The starting design was a 116-residue nanobody directed at acylphosphatase from a Planctomycetaceae bacterium. All structures and binding effects described here were computed, and none was observed in an experiment.

Target sequence: MTNSKKAMNVIRNRVIFTGRVQGVGFRYATNMQARSYRVGGYVRNLQDGTVELVIEGEREEVAWFIASVQERMTGVIKETNKTIEVASGEFAEFSVLY

Starting nanobody: EVQLVESGGGLVQAGGSLRLFCAASGFLDATLQSAWLRQAPGKRREWVALIGPLGSTFYADSVKDRFTISRDNAKNTVSLQMNSLKPEDTAIYFCARRLPEPRTLWGQGTQVTVSS

Here is the predicted structure of the unmutated complex.
Amino acid sequence: MTNSKKAMNVIRNRVIFTGRVQGVGFRYATNMQARSYRVGGYVRNLQDGTVELVIEGEREEVAWFIASVQERMTGVIKETNKTIEVASGEFAEFSVLY
Amino acid sequence: EVQLVESGGGLVQAGGSLRLFCAASGFLDATLQSAWLRQAPGKRREWVALIGPLGSTFYADSVKDRFTISRDNAKNTVSLQMNSLKPEDTAIYFCARRLPEPRTLWGQGTQVTVSS
């Protein structure tokens, strides 16, 4: 076991969704889908009209989850911007922030 | 336990094409999220392409417009069409399916080697 192996497998992705993404049940749908994935983090509306999704988990699990959200919300998403960040391990669950 | 079996790998010249296939050894829900990943020597495994339950597809930037993931429900297979291959595409390619008990089912991998 090494800390470098563990750190490489657990990541944080910050995802910004642009489009007609607020007021359409985006946060609710994302939270419901998160129940099927081993991820922690949150989803919230930003004042600029976008939706922010912050996810921590195993690299593969995070990728599965993001793709699930993108597929579910295909009709309202215009652009998806992903940034990889260092995982903190702070999220015990996934939640909606208001 | 159901197993995923990849096929279609091999040696190909740069600029060439290959088609990979992933079959299940038994029954799996045809709508499971499915993907192809690859691992080059000395590098970590990376996502290549993903297909969702509703048929939406997603690709790594490095393969976008060159690779196409598809699903054949009648044959219960997932395939990866790889066009305009580059030496950088040389890797072991793995298929994966996401099971509802949050677990990824992996194939054993198939080698793709692109010579210049």

Residues are numbered sequentially along each chain, without an antibody numbering scheme. The nanobody lay across a largely helical face of the target. Its Gln33, Ala35, Trp47, Leu50, Ala96, Arg98 and Thr104 surrounded the target's Trp64. Its CDR2 loop hydrogen-bonded to the target's Glu71, CDR3 reached the target's Ser36 to Arg38, and the framework met the target's Arg59 and Glu60. Each mutant was made from the best nanobody so far, the baseline, and compared with it.

## Mutant 1: Q33K/F58S

Gln33 in CDR1 had hydrogen-bonded to the target's Tyr37 and Trp64 backbone, while Phe58 in CDR2 lay against its Ala67, Gln70 and Glu71. With Q33K/F58S, the nanobody was predicted to bind worse. Lys33 found hydrogen bonds to the target's Gln33, Tyr37 and Ser68, and Ser58 to its Ala67 backbone. These apparently did not repay the lost Trp64 bond and aromatic surface.

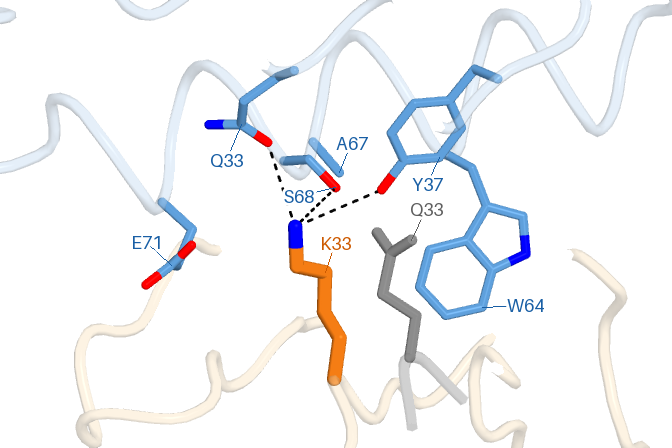
Q33K near the target's Tyr37, Trp64 and Ser68, with the old side chain gray, the new one orange and target residues blue. The close-ups each come from a single predicted structure, whose polar contacts are dashed; some don't hold up in repeat predictions, and the text doesn't count them.

## Mutant 2: L54M/P100I

Leu54 in CDR2 had packed against the target's Glu71 and bonded to it through the backbone; Pro100 in CDR3 grazed the target's Ser36. L54M/P100I left predicted affinity about unchanged. Met54 reproduced the leucine's contacts and Ile100 made no lasting ones, suggesting little dependence on either side chain. The baseline stayed.

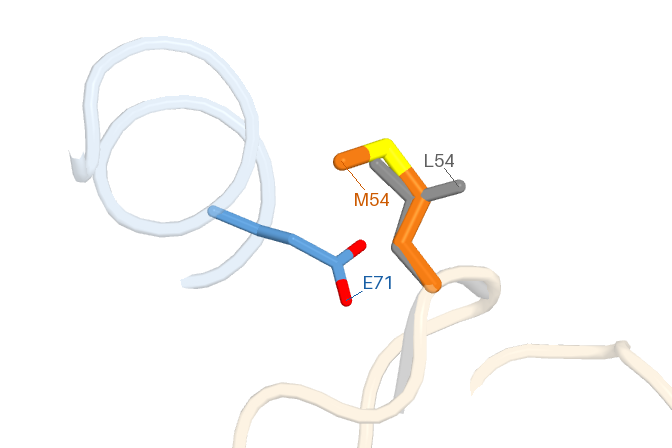
L54M beside the target's Glu71.

## Mutant 3: L54M/R98P

L54M recurred beside Glu71, now with a mutation of Arg98 in CDR3. This arginine had bonded to the target's Ser36 backbone, packed against Tyr37 and Trp64, and formed a salt bridge with Glu61. The modelled complex was far less stable. Met54 again kept its contacts, but Pro98 retained only Trp64. Proline, short and unable to donate hydrogen bonds, was the likelier cause.

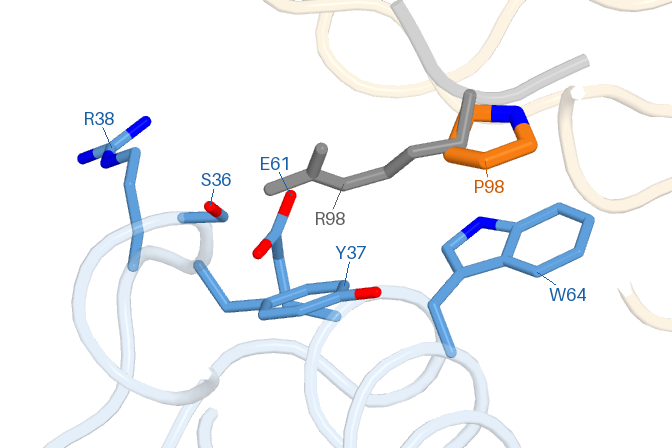
R98P among the target's Ser36, Tyr37, Glu61 and Trp64.

## Mutant 4: S56T/R103G

Ser56 in CDR2 had engaged the target's Glu71 through backbone and side chain, whereas Arg103 in CDR3 had no steady partner. Carrying S56T/R103G, the nanobody was expected to attach more firmly, and it became the baseline. Thr56 preserved the hydroxyl and its bonding, and Gly103 stayed clear of the target. The contacts did not explain the gain.

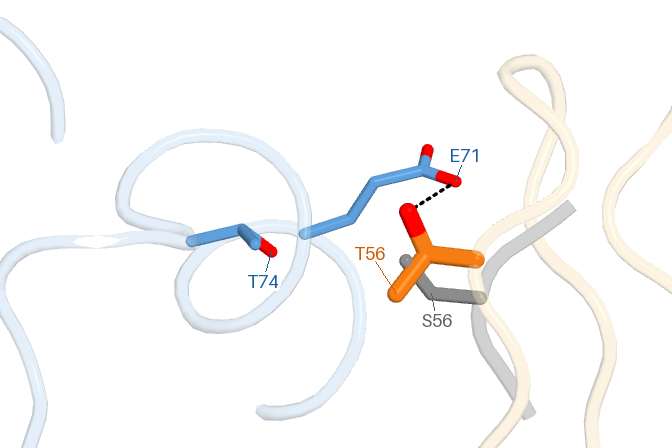
S56T near the target's Glu71 and Thr74.

## Mutant 5: F58Y/A96L

Phe58 had rested on the target's Gln70 and Glu71, and Ala96 in CDR3 on its Trp64. F58Y/A96L gave worse predicted binding. Tyr58 hydrogen-bonded to the backbone of Gln70 and Glu71 but stopped packing against the latter, while Leu96 still met Trp64. Displacement of the ring or crowding by leucine may have outweighed the new bonds.

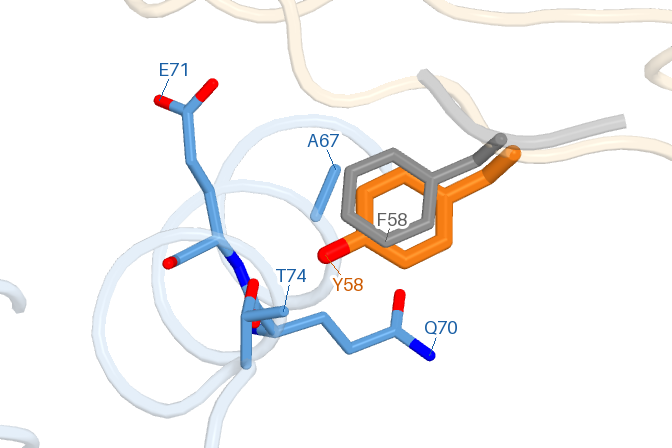
F58Y beside the target's Gln70 and Glu71.

## Mutant 6: Q33P/T56S

Gln33 had both packed against and bonded to the target's Tyr37 and Trp64; Thr56 held its Glu71. Q33P/T56S sharply lowered computed affinity. Ser56 kept threonine's contacts, but Pro33 offered only packing against Trp64, which the nanobody's Ala96 no longer reached. Losing the glutamine amide probably mattered most, although the return to serine may have contributed.

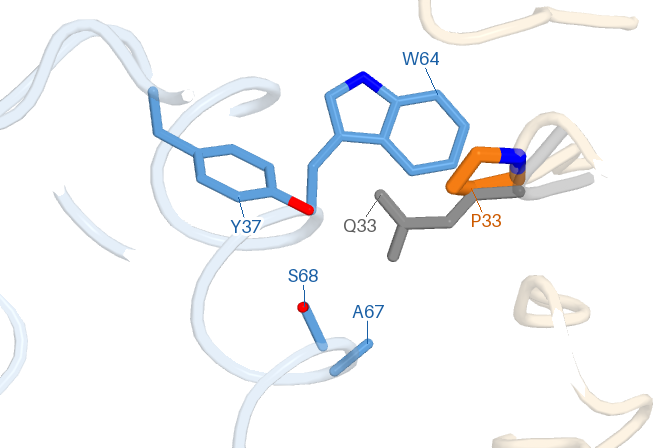
Q33P near the target's Tyr37 and Trp64.

## Mutant 7: A35L/A96W

Ala35 in CDR1 and Ala96 had both touched the target's Trp64. Following A35L/A96W, the complex was predicted to be much less stable. Both larger residues still met Trp64, and Trp96 reached the target's Glu60. However, the nanobody's Trp47 and Thr104 lost their interactions with Trp64, and its Trp106 left Glu60. The added bulk seemed to overfill the pocket.

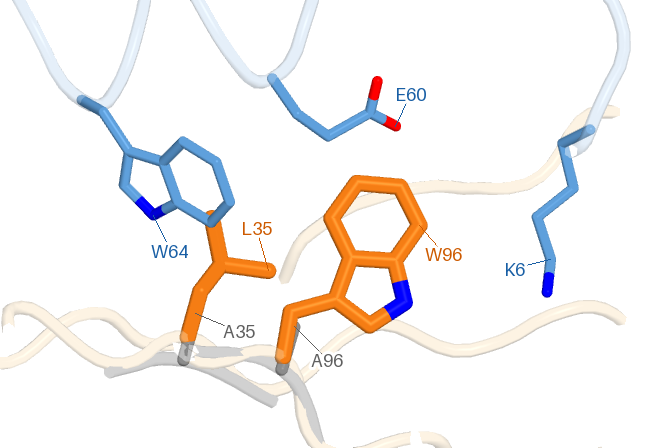
A96W and A35L near the target's Glu60 and Trp64, with the old binder laid onto the new pose.

## Mutant 8: G52L/G103H

Gly52 in CDR2 had barely brushed the target's Glu71, and Gly103 had no regular contact. With G52L/G103H, the modelled attachment was less firm. His103 remained unengaged. Leu52 packed against the target's Ala67 and Glu71, but the nanobody's Leu50 lost Ala67 and its Ala96 lost Trp64, as though the leucine had wedged the surfaces apart.

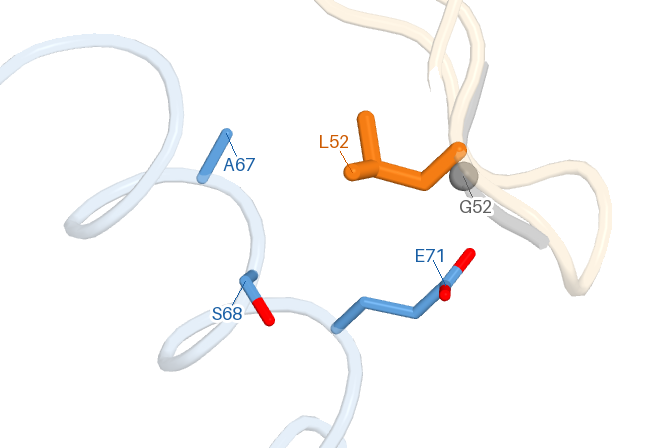
G52L near the target's Ala67, Ser68 and Glu71.

## Mutant 9: F58H/A96G

Phe58 had covered the target's Gln70 and Glu71, and Ala96 had met its Trp64. The F58H/A96G mutant was expected to bind far worse. His58 kept only Gln70, Gly96 scarcely reached Trp64, and the nanobody's Thr56 lost its side-chain bond to Glu71. Both mutations removed nonpolar surface, plausibly loosening the fit at both sites.

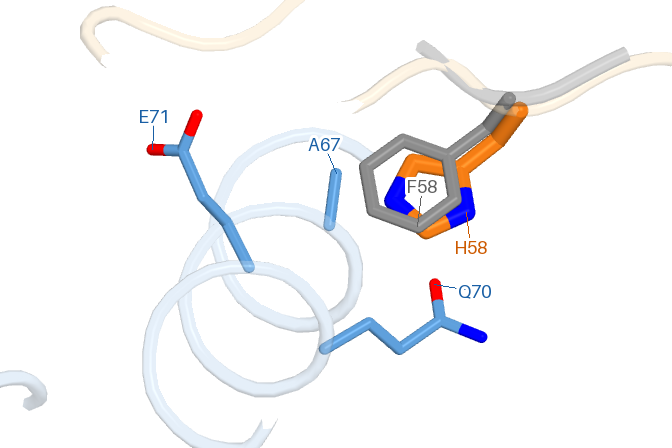
F58H near the target's Ala67, Gln70 and Glu71.

## Mutant 10: G52A/G55D

Gly52 had skimmed the target's Glu71, to which Gly55 in CDR2 made a backbone hydrogen bond. G52A/G55D kept predicted affinity roughly level, and the baseline stood. Ala52 packed against Glu71, while Asp55 lost the bond and hardly touched it. A small packing gain may have offset that loss, or neither mattered much.

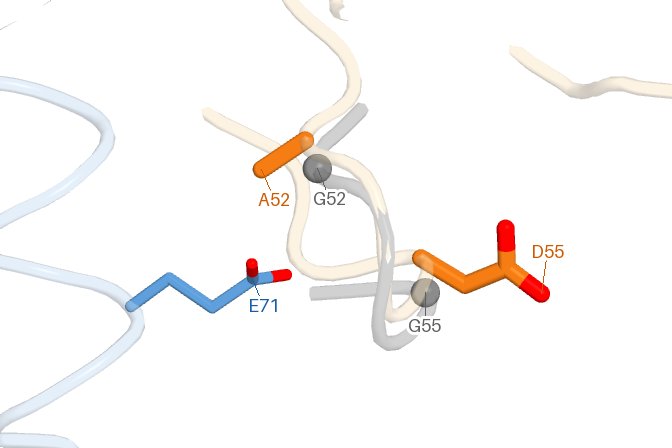
G55D and G52A beside the target's Glu71.

## Mutant 11: G52Y/F58P

Gly52 had lain just within reach of the target's Glu71, and Phe58 against its Gln70 and Glu71. After G52Y/F58P, computed stability fell steeply. No reliable binding arrangement emerged, so contacts could not be assigned. Tyrosine may have been too large, and proline could have distorted the strand.

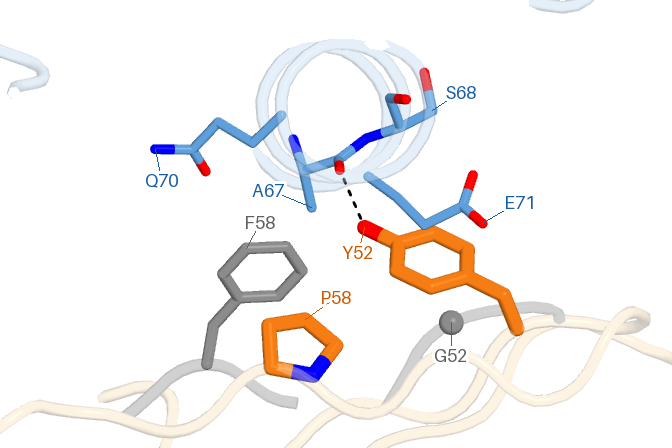
G52Y and F58P near the target's Ala67, Ser68, Gln70 and Glu71.

## Mutant 12: G52M/R97H

Gly52 and Arg97 in CDR3 had made only marginal contact, with the target's Glu71 and Trp64 respectively. Carrying G52M/R97H, the nanobody was predicted to hold less firmly. His97 stayed marginal, while Met52 spread over the target's Ala67, Ser68 and Glu71. As with leucine here, the nanobody's Leu50 lost Ala67 and its Ala96 lost Trp64, again suggesting crowding.

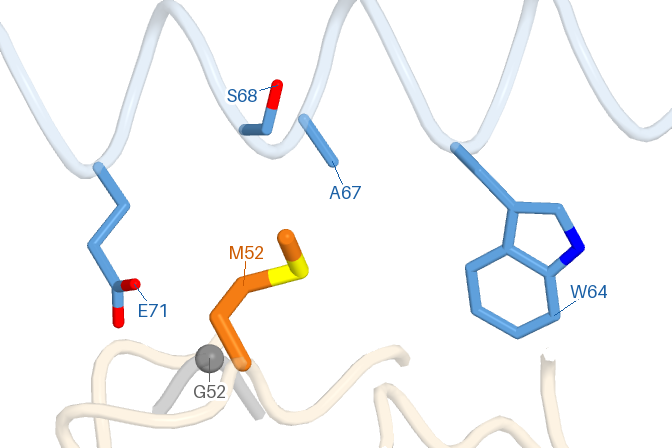
G52M near the target's Trp64, Ala67, Ser68 and Glu71.

## Mutant 13: R98Y/E101G

Arg98 had spanned the target's Ser36, Tyr37, Glu61 and Trp64, while Glu101 in CDR3 lacked a stable partner. R98Y/E101G improved predicted binding and became the baseline. Tyr98 kept all of arginine's partners, exchanging the Glu61 salt bridge for a hydrogen bond and packing. Gly101 grazed the target's Arg38, and the nanobody's Pro100 and Thr104 gained packing against Ser36 and Trp64 respectively. A ring may have suited the aromatic surroundings, or glycine may have let the loop settle.

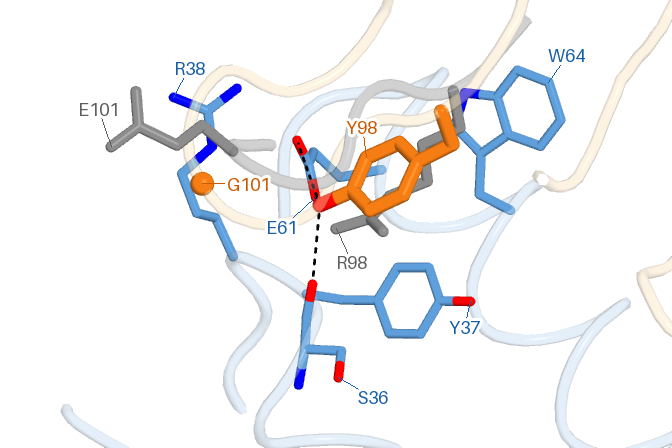
R98Y and E101G near the target's Ser36, Tyr37, Arg38, Glu61 and Trp64.

## Mutant 14: P53K/P102R

Pro53 in CDR2 had scarcely met the target's Glu71, and Pro102 in CDR3 made a backbone hydrogen bond to its Arg38. P53K/P102R raised modelled affinity, and both mutations were carried forward. Lys53 bonded to Glu71 through its backbone, which proline, lacking an amide hydrogen, cannot do as a donor. Arg102 only brushed Arg38, but the nanobody's Gly101 formed a backbone-to-backbone bond with the target's Ser36. Either loop could have supplied the gain.

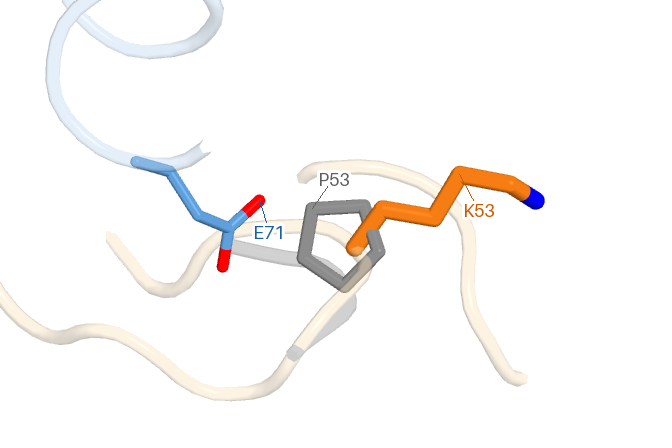
P53K beside the target's Glu71.

## Mutant 15: L50K/G101D

Leu50 in CDR2 had packed against the target's Trp64 and Ala67, and Gly101 was bonded to its Ser36. Following L50K/G101D, the computed complex was far less stable. Lys50 only skimmed the target's Ala63 and Ala67, and Asp101 exchanged the Ser36 bond for a backbone bond to the target's Arg38. A charge probably suited the nonpolar patch poorly, though the altered loop may have shared responsibility.

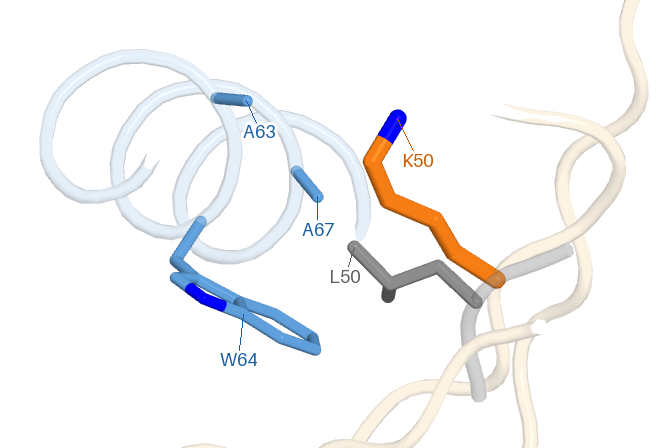
L50K near the target's Ala63, Trp64 and Ala67.

## Mutant 16: Q33M/A35L

Gln33 had bonded to the target's Tyr37 and Trp64, with Ala35 against the latter's side chain. With Q33M/A35L, the expected attachment was much weaker. Met33 packed against the target's Tyr37, Trp64 and Ser68 without hydrogen bonds. Leu35 touched Trp64, but the nanobody's Trp47 lost it, as in the earlier A35L mutant. Lost polarity and crowding were both plausible causes.

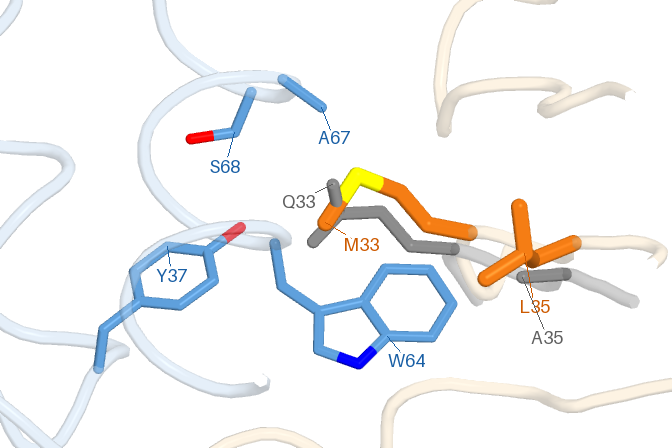
Q33M and A35L near the target's Tyr37, Trp64, Ala67 and Ser68.

## Mutant 17: G52Y/G55F

Gly52 had grazed the target's Glu71, and the Gly55 backbone had bonded to it. G52Y/G55F was predicted to bind far worse. As in the other Tyr52 mutant, no dependable pose was found. The loop may have lacked room for these rings, but there were no contacts to confirm it.

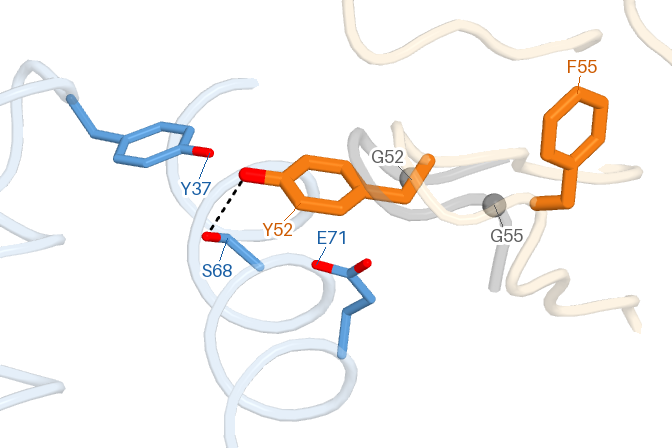
G52Y and G55F near the target's Tyr37, Ser68 and Glu71.

## What the predictions favored

The best design was mutant 14, which had accumulated P53K/S56T/R98Y/E101G/P102R/R103G. It was predicted to bind far better than the start, with a confidently modelled interface.

Final nanobody: EVQLVESGGGLVQAGGSLRLFCAASGFLDATLQSAWLRQAPGKRREWVALIGKLGTTFYADSVKDRFTISRDNAKNTVSLQMNSLKPEDTAIYFCARYLPGRGTLWGQGTQVTVSS

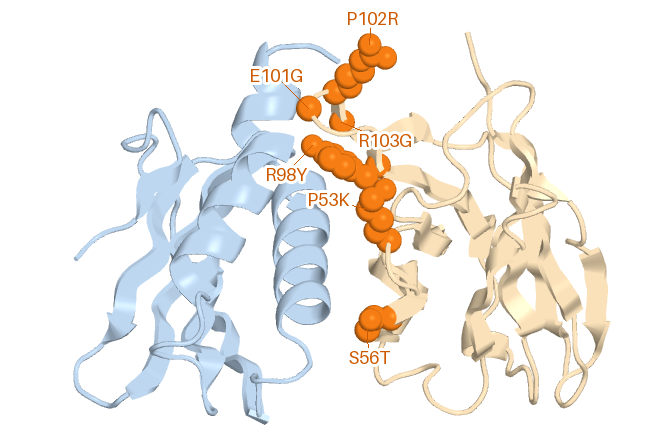
The final complex, with the target pale blue, the binder pale orange and side chains that differ from the start as orange spheres.

Because mutations came in pairs, individual preferences remained inferences. The predictions favored a close-fitting pocket for the target's Trp64, with small alanines at nanobody positions 35 and 96, nonpolar Trp47 and Leu50, and a hydrogen bond from Thr104. At its rim, the favored residues combined packing with hydrogen bonding: Gln33 toward the target's Tyr37 and Trp64, and Tyr98 toward its Ser36, Tyr37 and Glu61, where a salt bridge proved dispensable.

The target's Glu71 was best served by backbone bonds from nanobody residues 53 to 56 and a hydroxyl at 56, with Phe58 covering the target's nearby Ala67 and Gln70. Glycine at nanobody position 101 accompanied a backbone bond to the target's Ser36, while positions 54 and 100 appeared tolerant.

The predictions disfavored mutants with anything larger than alanine at nanobody positions 35, 52 or 96, glycine at 96, lysine at 50, proline at 98, or any tested replacement of Gln33 or Phe58. Larger side chains repeatedly made contacts of their own while their neighbors lost theirs.